How does a binder grip a surface made mostly of β-strands, where exposed backbone needs hydrogen-bond partners and greasy side chains lie among charged ones? A nanobody faces that problem on this target, a HutD-family protein from Fusobacterium. All structures and binding outcomes here are computed, not measured.

Target sequence: MYTIIKKNEWQSLEWSGGITNQLYIYPKTGDYTTRNFSARISIAETRDESRSQFTSLPGIDRFISNLEGTMKLEHEDHYDIEVHPYEIERFQGSWVTFSTGKYRDFNLMLQGVMGDLYFKELTGDITLHLQEALTFAFIYVIEGSIILDKQIKLEASDLLIATDCRLDVKTDSAKVYYGFVKEWDS

Starting nanobody: EVQLVESGGGLVQPGGSLTLSCAASGFRFGSYNNAWYRQAPGKKRELVAGIDSFGRTKYMDSVKGRFTISRDNAKNSVYLQMNSLRAEDTAVYYCATLLFLDRDDLFELLMLWGQGTLVTVSS

The two are predicted to dock like this:
């Protein structure tokens, strides 16, 4: 079972320091403004290099990656870090965090579920073998293109949401984010 | 080779305590979500306690206040401290990690399980 989210389906929200595009929210009835969601995928851009504070998001895990530009984060009482292109910074939404820099980023937010975010530069065919039942897996194409299971073509800016356990990826060259979301099973 | 090895199970009287240990080899616990599950005879395996990479914990309702999950990254080990044990806590306890393995042409996501350790709570 696959769903493809195209760039023209993104939902934009402007804020004082930039713009955030929501690509996907789980469940579909979820709402970021009320924090009623388990998972959210977004791409944000800062307007300029001004220092700004991240919204406080208690109980929400954050996975942020630098797509483009310069991103410096200050996690008060924890550490400061510069996030280089395609690196993944993992932190808690409850941390007081400031960002500085003009950048674009890819965000995964998780609340009450397991999951992670990875980056890969693909130079050939690969298999993703997901041996566990997942709420979903995802692939976001940063650049290039991929073909999944001989049938599904993803181009730059496409986001795949999938529930299948095995995905065969064909490509000559691509850069992708990928990851998964899974319930804490009892 | 990646592996989880549990220890610390045994026979204990009601109201007693046990500490379960889980040691990992071939990977670092601190990068993953770790959990203890249990399976009583004739029942489904159920989550007992979990700890994420940030150290945040989750417990099933019936063990809250009695059990504590912890992780020692220096020893690459996860623990379950079980206090005020009850007969209903009798089960085989399993350490588990949701593990991502990156190989050249194969990415695997799997739940890595230990062999289990038996806890019996009986008079």
């Amino acid at each position: 079972m696959y769903t493809i989210i195209k760039k023209n389906e993104w939902q934009s929200l402007e804020w004082s320091g930039g713009i955030t595009n929501q690509l996907y929210i789980y469940p579909k009835t979820g709402d970021y403004t009320t924090r009623n969601f388990s998972a959210r995928i977004s791409i944000a851009e800062t307007r300029d290099e001004s220092r700004s504070q991240f919204t406080s998001l208690p109980g929400i895990d954050r996975f942020i990656s630098n797509l483009e530009g310069t991103m410096k984060l200050e996690h008060e009482d924890h550490y400061d870090i510069e996030v280089h292109p395609y690196e993944i910074e993992r932190f808690q939404g409850s941390w007081v965090t400031f960002s500085t820099g003009k950048y674009r980023d890819f965000n995964l937010m998780l609340q009450g579920v397991m999951g992670d975010l990875y980056f890969k530069e693909l130079t050939g065919d690969i298999t993703l073998h997901l041996q566990e039942a997942l709420t979903f897996a995802f692939i976001y194409v940063i650049e290039g293109s991929i073909i999944l299971d001989k049938q599904i073509k993803l181009e730059a800016s496409d986001l795949l949401i999938a529930t299948d356990c095995r995905l065969d990826v064909k490509t000559d060259s691509a850069k992708v984010y990928y990851g998964f979301v899974k319930e804490w099973d009892s | 080779e990646v592996q989880l090895v549990e220890s610390g199970g045994g026979l204990v009287q009601p109201g007693g305590s046990l500490t379960l240990s889980c040691a990992a080899s071939g990977f670092r616990f601190g990068s993953y979500n770790n959990a203890w599950y249990r399976q009583a005879p004739g029942k489904k395996r159920e989550l007992v306690a979990g700890i994420d990479s940030f150290g945040r914990t989750k417990y099933m309702d019936s063990v809250k206040g009695r059990f504590t999950i912890s992780r020692d990254n220096a020893k690459n080990s996860v623990y379950l401290q079980m206090n005020s044990l009850r007969a209903e806590d009798t089960a085989v306890y399993y350490c588990a990690t949701l593990l991502f393995l990156d190989r050249d042409d194969l990415f695997e996501l799997l739940m890595l399980w230990g062999q289990g350790t038996l806890v019996t709570v009986s008079s």

Each mutant is built on the best design so far, initially the starting nanobody. Residues belong to the binder unless marked as the target's.

## Mutant 1

What does G50→L + F100→I + F107→Y do? G50 in CDR2 grazes target W184; in CDR3, F100 meets target Y118 and Y178, and F107 nestles among target K120, I126, L128 and Y178.

It brings a predicted loss. L50 reaches target W184 and Y107 hydrogen-bonds to target K120, but I100 leaves target Y178 and Y107 leaves target L128. Thinner hydrophobic packing may be responsible.

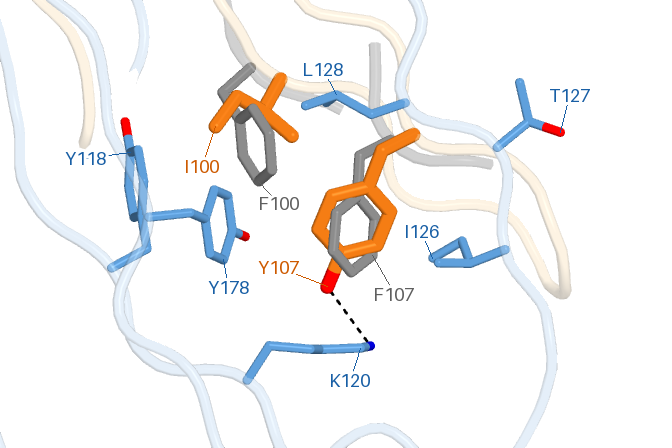
F107→Y + F100→I near target Y118, K120 and Y178, with old side chains gray, new ones orange and target residues blue. Dashes in these pictures mark polar contacts in a single prediction; some don't hold up in repeat predictions, and the text doesn't count them.

## Mutant 2

How does L98→Y + F100→Y + F107→H fare? Both phenylalanines touch target Y178, while CDR3's L98 rests against target M114, F180 and K182.

The predicted loss is large, and no reliable complex emerges. Polar groups may suit these greasy contacts poorly.

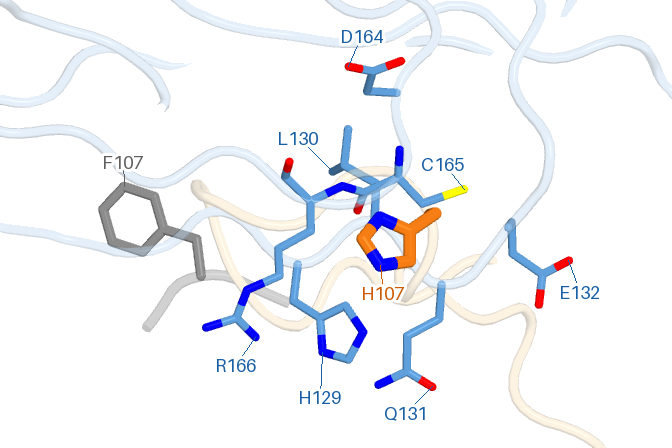
F107→H overlaid on the earlier pose, with target H129, L130 and Q131.

## Mutant 3

What about L98→Q + L109→I? Both leucines touch target F180. L109, in CDR3, also contacts target L130 and L134 and pairs its backbone with target H129 and Q131.

Another large predicted loss follows, with no dependable pose. Polarity at 98 or β-branching at 109 could disturb the fit.

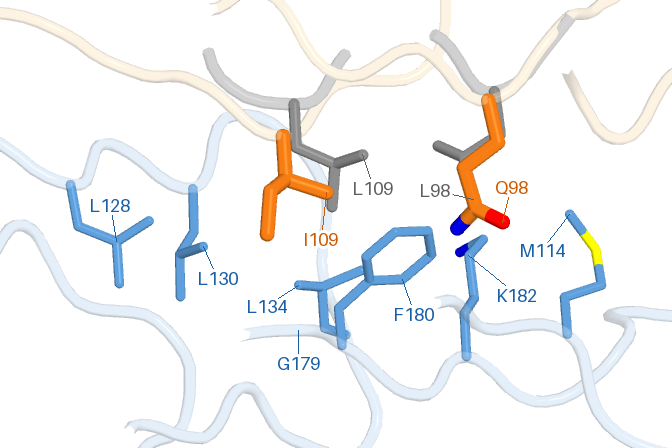
L109→I + L98→Q among target M114, L130, L134 and F180.

## Mutant 4

What follows from F107→L + M111→E? F107 lies against target I126 and L128, and CDR3's M111 touches and hydrogen-bonds to target E132.

Predicted binding is essentially unchanged, so neither edit is kept. L107 retains backbone pairing but leaves target L128. E111 forms a salt bridge with target K182, perhaps offsetting lost contacts with target Q131 and E132.

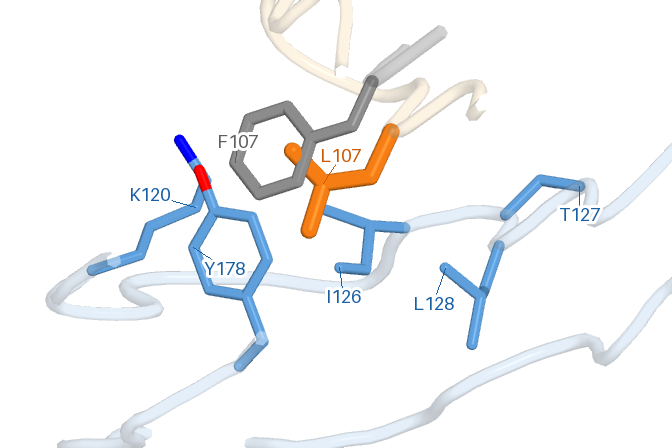
F107→L beside target K120, I126, L128 and Y178.

## Mutant 5

Where does N33→V + G50→L + L106→Q lead? N33 in CDR1 contacts target M114 and W184, G50 skims that tryptophan, and CDR3's L106 leans on target T127.

It leads to a predicted loss. L50 meets target W184 while V33 loses it, and Q106 only brushes target T127. The added packing may not repay what is given up.

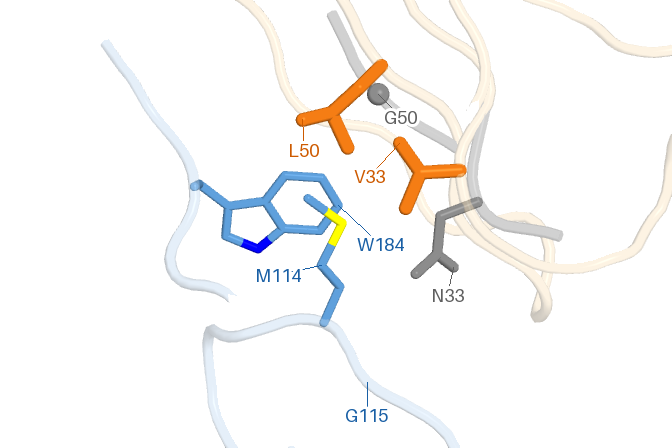
N33→V + G50→L near target M114 and W184.

## Mutant 6

What happens with N33→D + R56→Y + L110→V? N33 touches target M114 and W184, CDR2's R56 forms a salt bridge with target D61, and CDR3's L110 contacts target Q131.

The result is a large predicted loss. The binder cannot be placed reliably, so contacts offer no explanation.

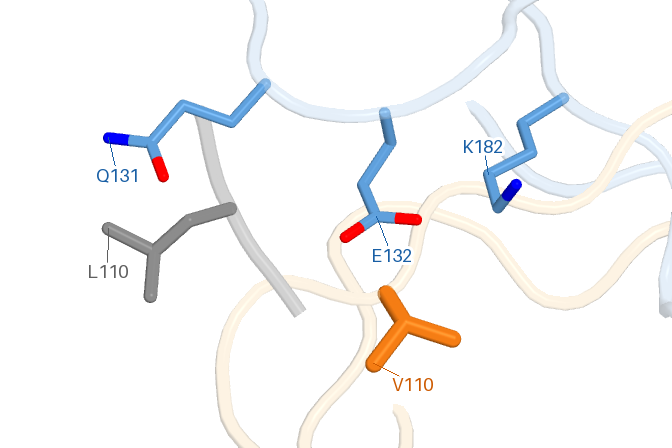
L110→V overlaid on the earlier pose, with target Q131, E132 and K182.

## Mutant 7

How does the site respond to N33→F + L109→S? N33 meets target M114 and W184, while L109 sits among target L130, L134 and F180.

This is a predicted loss. F33 keeps only target M114, and S109 only its backbone bond to target H129. Serine is probably too small and polar for the hydrophobic patch.

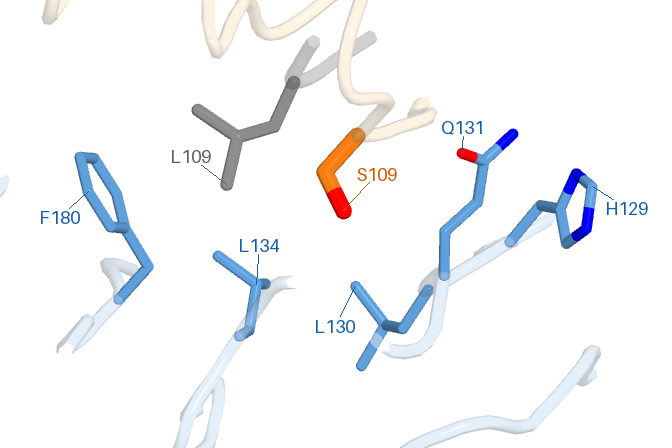
L109→S beside target L130, L134 and F180.

## Mutant 8

What comes of L98→I + F107→L + E108→W? L98 touches target M114, F107 reaches target L128 and Y178, and CDR3's E108 hydrogen-bonds to target Q131.

The prediction stays about level, and the starting design remains. I98 preserves leucine's contacts, while L107 loses target L128 and Y178. W108 lies against target H129 and hydrogen-bonds to it, possibly compensating.

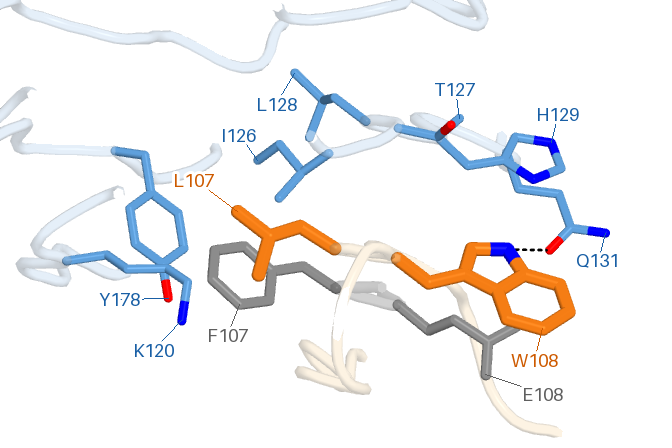
F107→L + E108→W near target I126, H129 and Q131.

## Mutant 9

And F29→L + N33→D + L110→V? F29 in CDR1 has no lasting target contact, N33 touches target M114 and W184, and L110 meets target Q131.

A large predicted loss results, without a trustworthy pose. The edits shared with mutant 6, N33→D and L110→V, are both suspects.

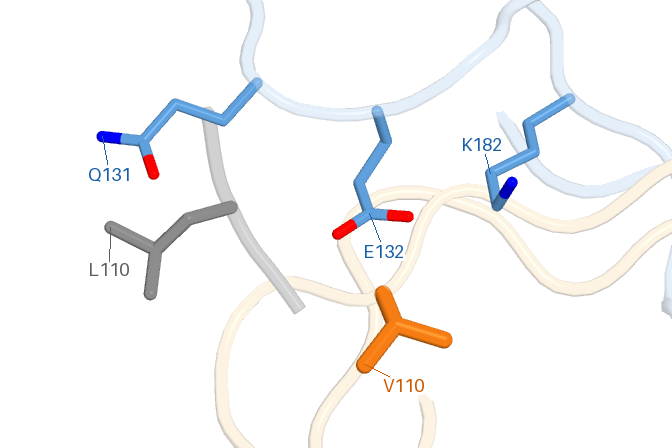
L110→V superimposed on the earlier pose, with target Q131, E132 and K182.

## Mutant 10

What does G50→V + M111→Y change? G50 scarcely reaches target W184, and M111's backbone hydrogen-bonds to target E132.

The pair gives a predicted loss. Y111 contacts target E132 and K182 without that hydrogen bond, and V50 meets target W184. As in both G50→L mutants, position 33 loses this tryptophan, suggesting that bulk at 50 crowds it.

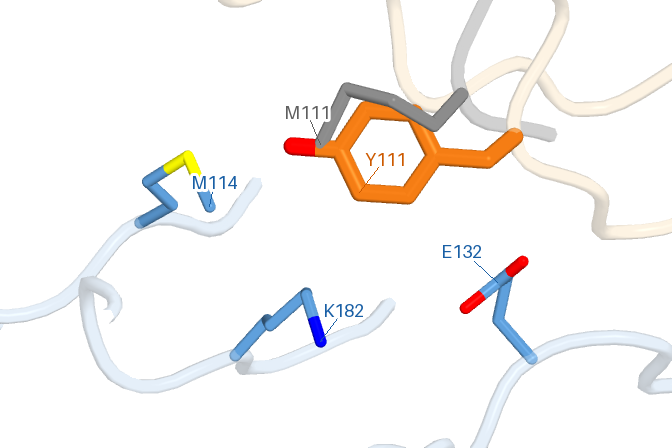
M111→Y near target M114, E132 and K182.

## Mutant 11

How does N33→D + L106→V turn out? N33 lies against target M114 and W184, and L106 against target T127.

A predicted gain makes this the best design so far, and both edits carry forward. D33 keeps the same partners and V106 merely grazes target T127, so contacts do not explain it. Suspicion for mutants 6 and 9 shifts toward L110→V.

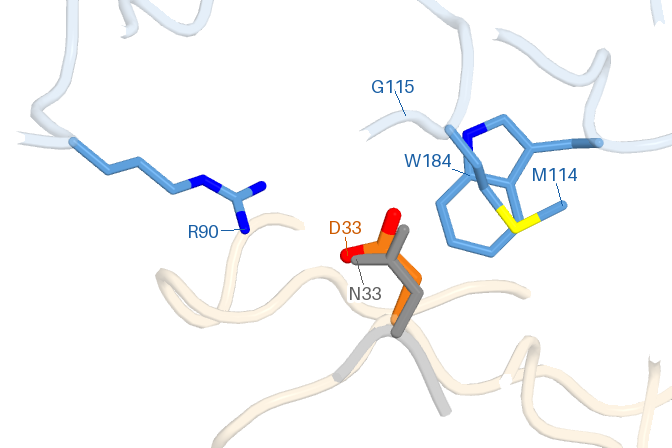
N33→D beside target R90, M114 and W184.

## Mutant 12

What is the effect of Y32→H + F107→L + L110→V? Y32 in CDR1 makes no consistent contact, F107 touches target I126 and L128, and L110 rests on target Q131.

The mutant suffers a large predicted loss and has no credible pose. L110→V again accompanies such a collapse; β-branching might distort the neighboring backbone pairing, though the edit is not isolated.

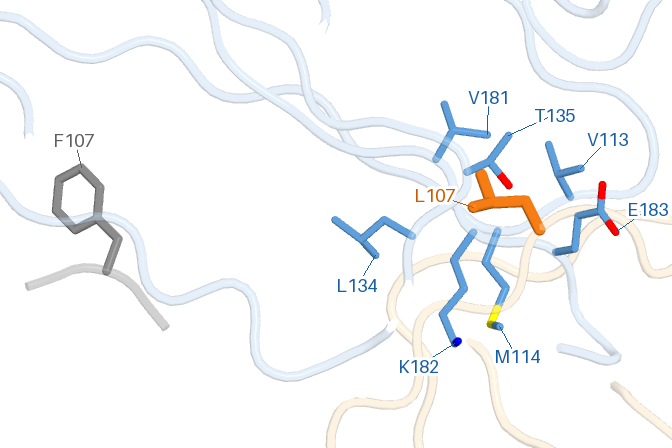
F107→L overlaid on the earlier pose, with target M114, L134 and K182.

## Mutant 13

What about D33→P + D102→N + L109→F? D33 touches target M114 and W184, CDR3's D102 forms a salt bridge with target K120, and L109 pairs with target H129 and Q131.

Together they produce a predicted loss. P33 leaves target W184, and N102 gives up the salt bridge. F109 adds target L128 but loses its backbone bond to target Q131. The missing interactions may outweigh the extra packing.

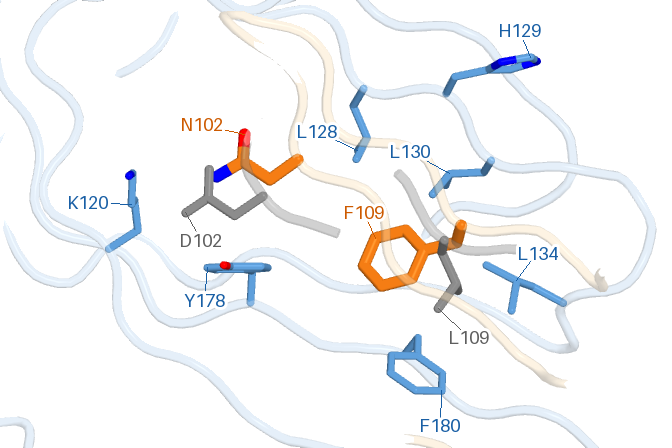
L109→F + D102→N among target K120, L128, L130 and F180.

## Mutant 14

Where does R56→Q + D105→R + F107→L take the design? R56 pairs its charge with target D61, CDR3's D105 pairs its backbone with target T127, and F107 contacts target K120, I126, L128 and Y178.

It yields a predicted gain, and all three edits stay. Q56 loses the salt bridge, but L107 keeps all of phenylalanine's partners. R105 retains its pairing, touches target G124 and hydrogen-bonds to the backbone of target D125. Its longer reach and positive charge beside that aspartate plausibly help.

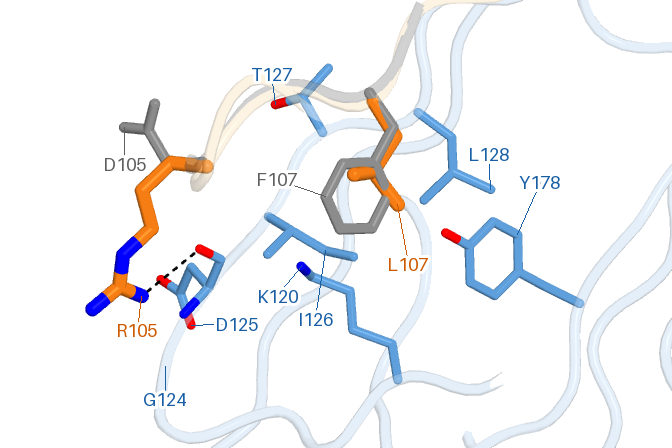
F107→L + D105→R near target G124, D125, I126 and T127.

## Mutant 15

What does S31→N + A35→G + S53→I bring? In CDR1, S31 brushes target D116 and A35 contacts target W184; in CDR2, S53 hydrogen-bonds to target R90.

The outcome is a predicted gain, and the edits are kept. N31 has no stable contact and G35 only skims target W184. I53 lies against target R90, where nonpolar packing may be worth more than serine's hydrogen bond, though its contribution cannot be separated.

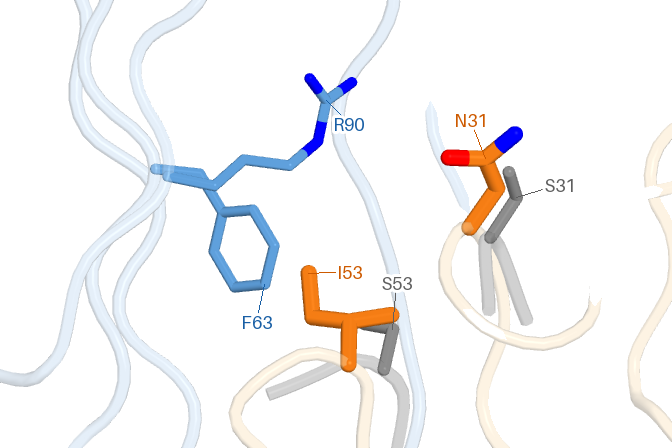
S53→I + S31→N, with target F63 and R90.

## What the predictions favor

Mutant 15 is the best design overall, a large predicted gain over the start, with a confidently modelled interface. It carries S31→N + N33→D + A35→G + S53→I + R56→Q + D105→R + L106→V + F107→L.

Final sequence: EVQLVESGGGLVQPGGSLTLSCAASGFRFGNYDNGWYRQAPGKKRELVAGIDIFGQTKYMDSVKGRFTISRDNAKNSVYLQMNSLRAEDTAVYYCATLLFLDRDRVLELLMLWGQGTLVTVSS

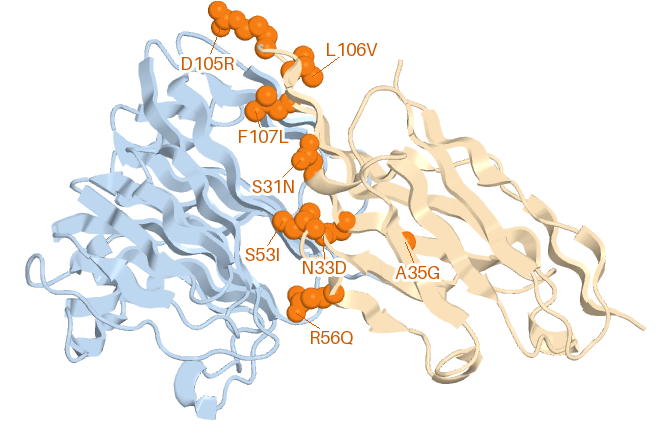
The final complex, with the target pale blue, the binder pale orange and side chains that differ from the start as orange spheres.

The predictions favor a CDR3 whose backbone at 105, 107 and 109 pairs with target T127, H129 and Q131. Hydrophobic side chains support it: leucine or isoleucine at 98, phenylalanine at 100, leucine or phenylalanine at 107, and leucine at 109 and 110. Alongside, an acid at 102 meets target K120 and arginine at 105 reaches target D125. Elsewhere, D33, L47 and K58 surround target W184, while nonpolar I53 and F54 cover target R90.

Because the edits come in groups, the warnings are inferences. The predictions favor avoiding valine at 110, bulk at 50, polar replacements at 98, 100 and 107, and changes to leucine's size or shape at 109.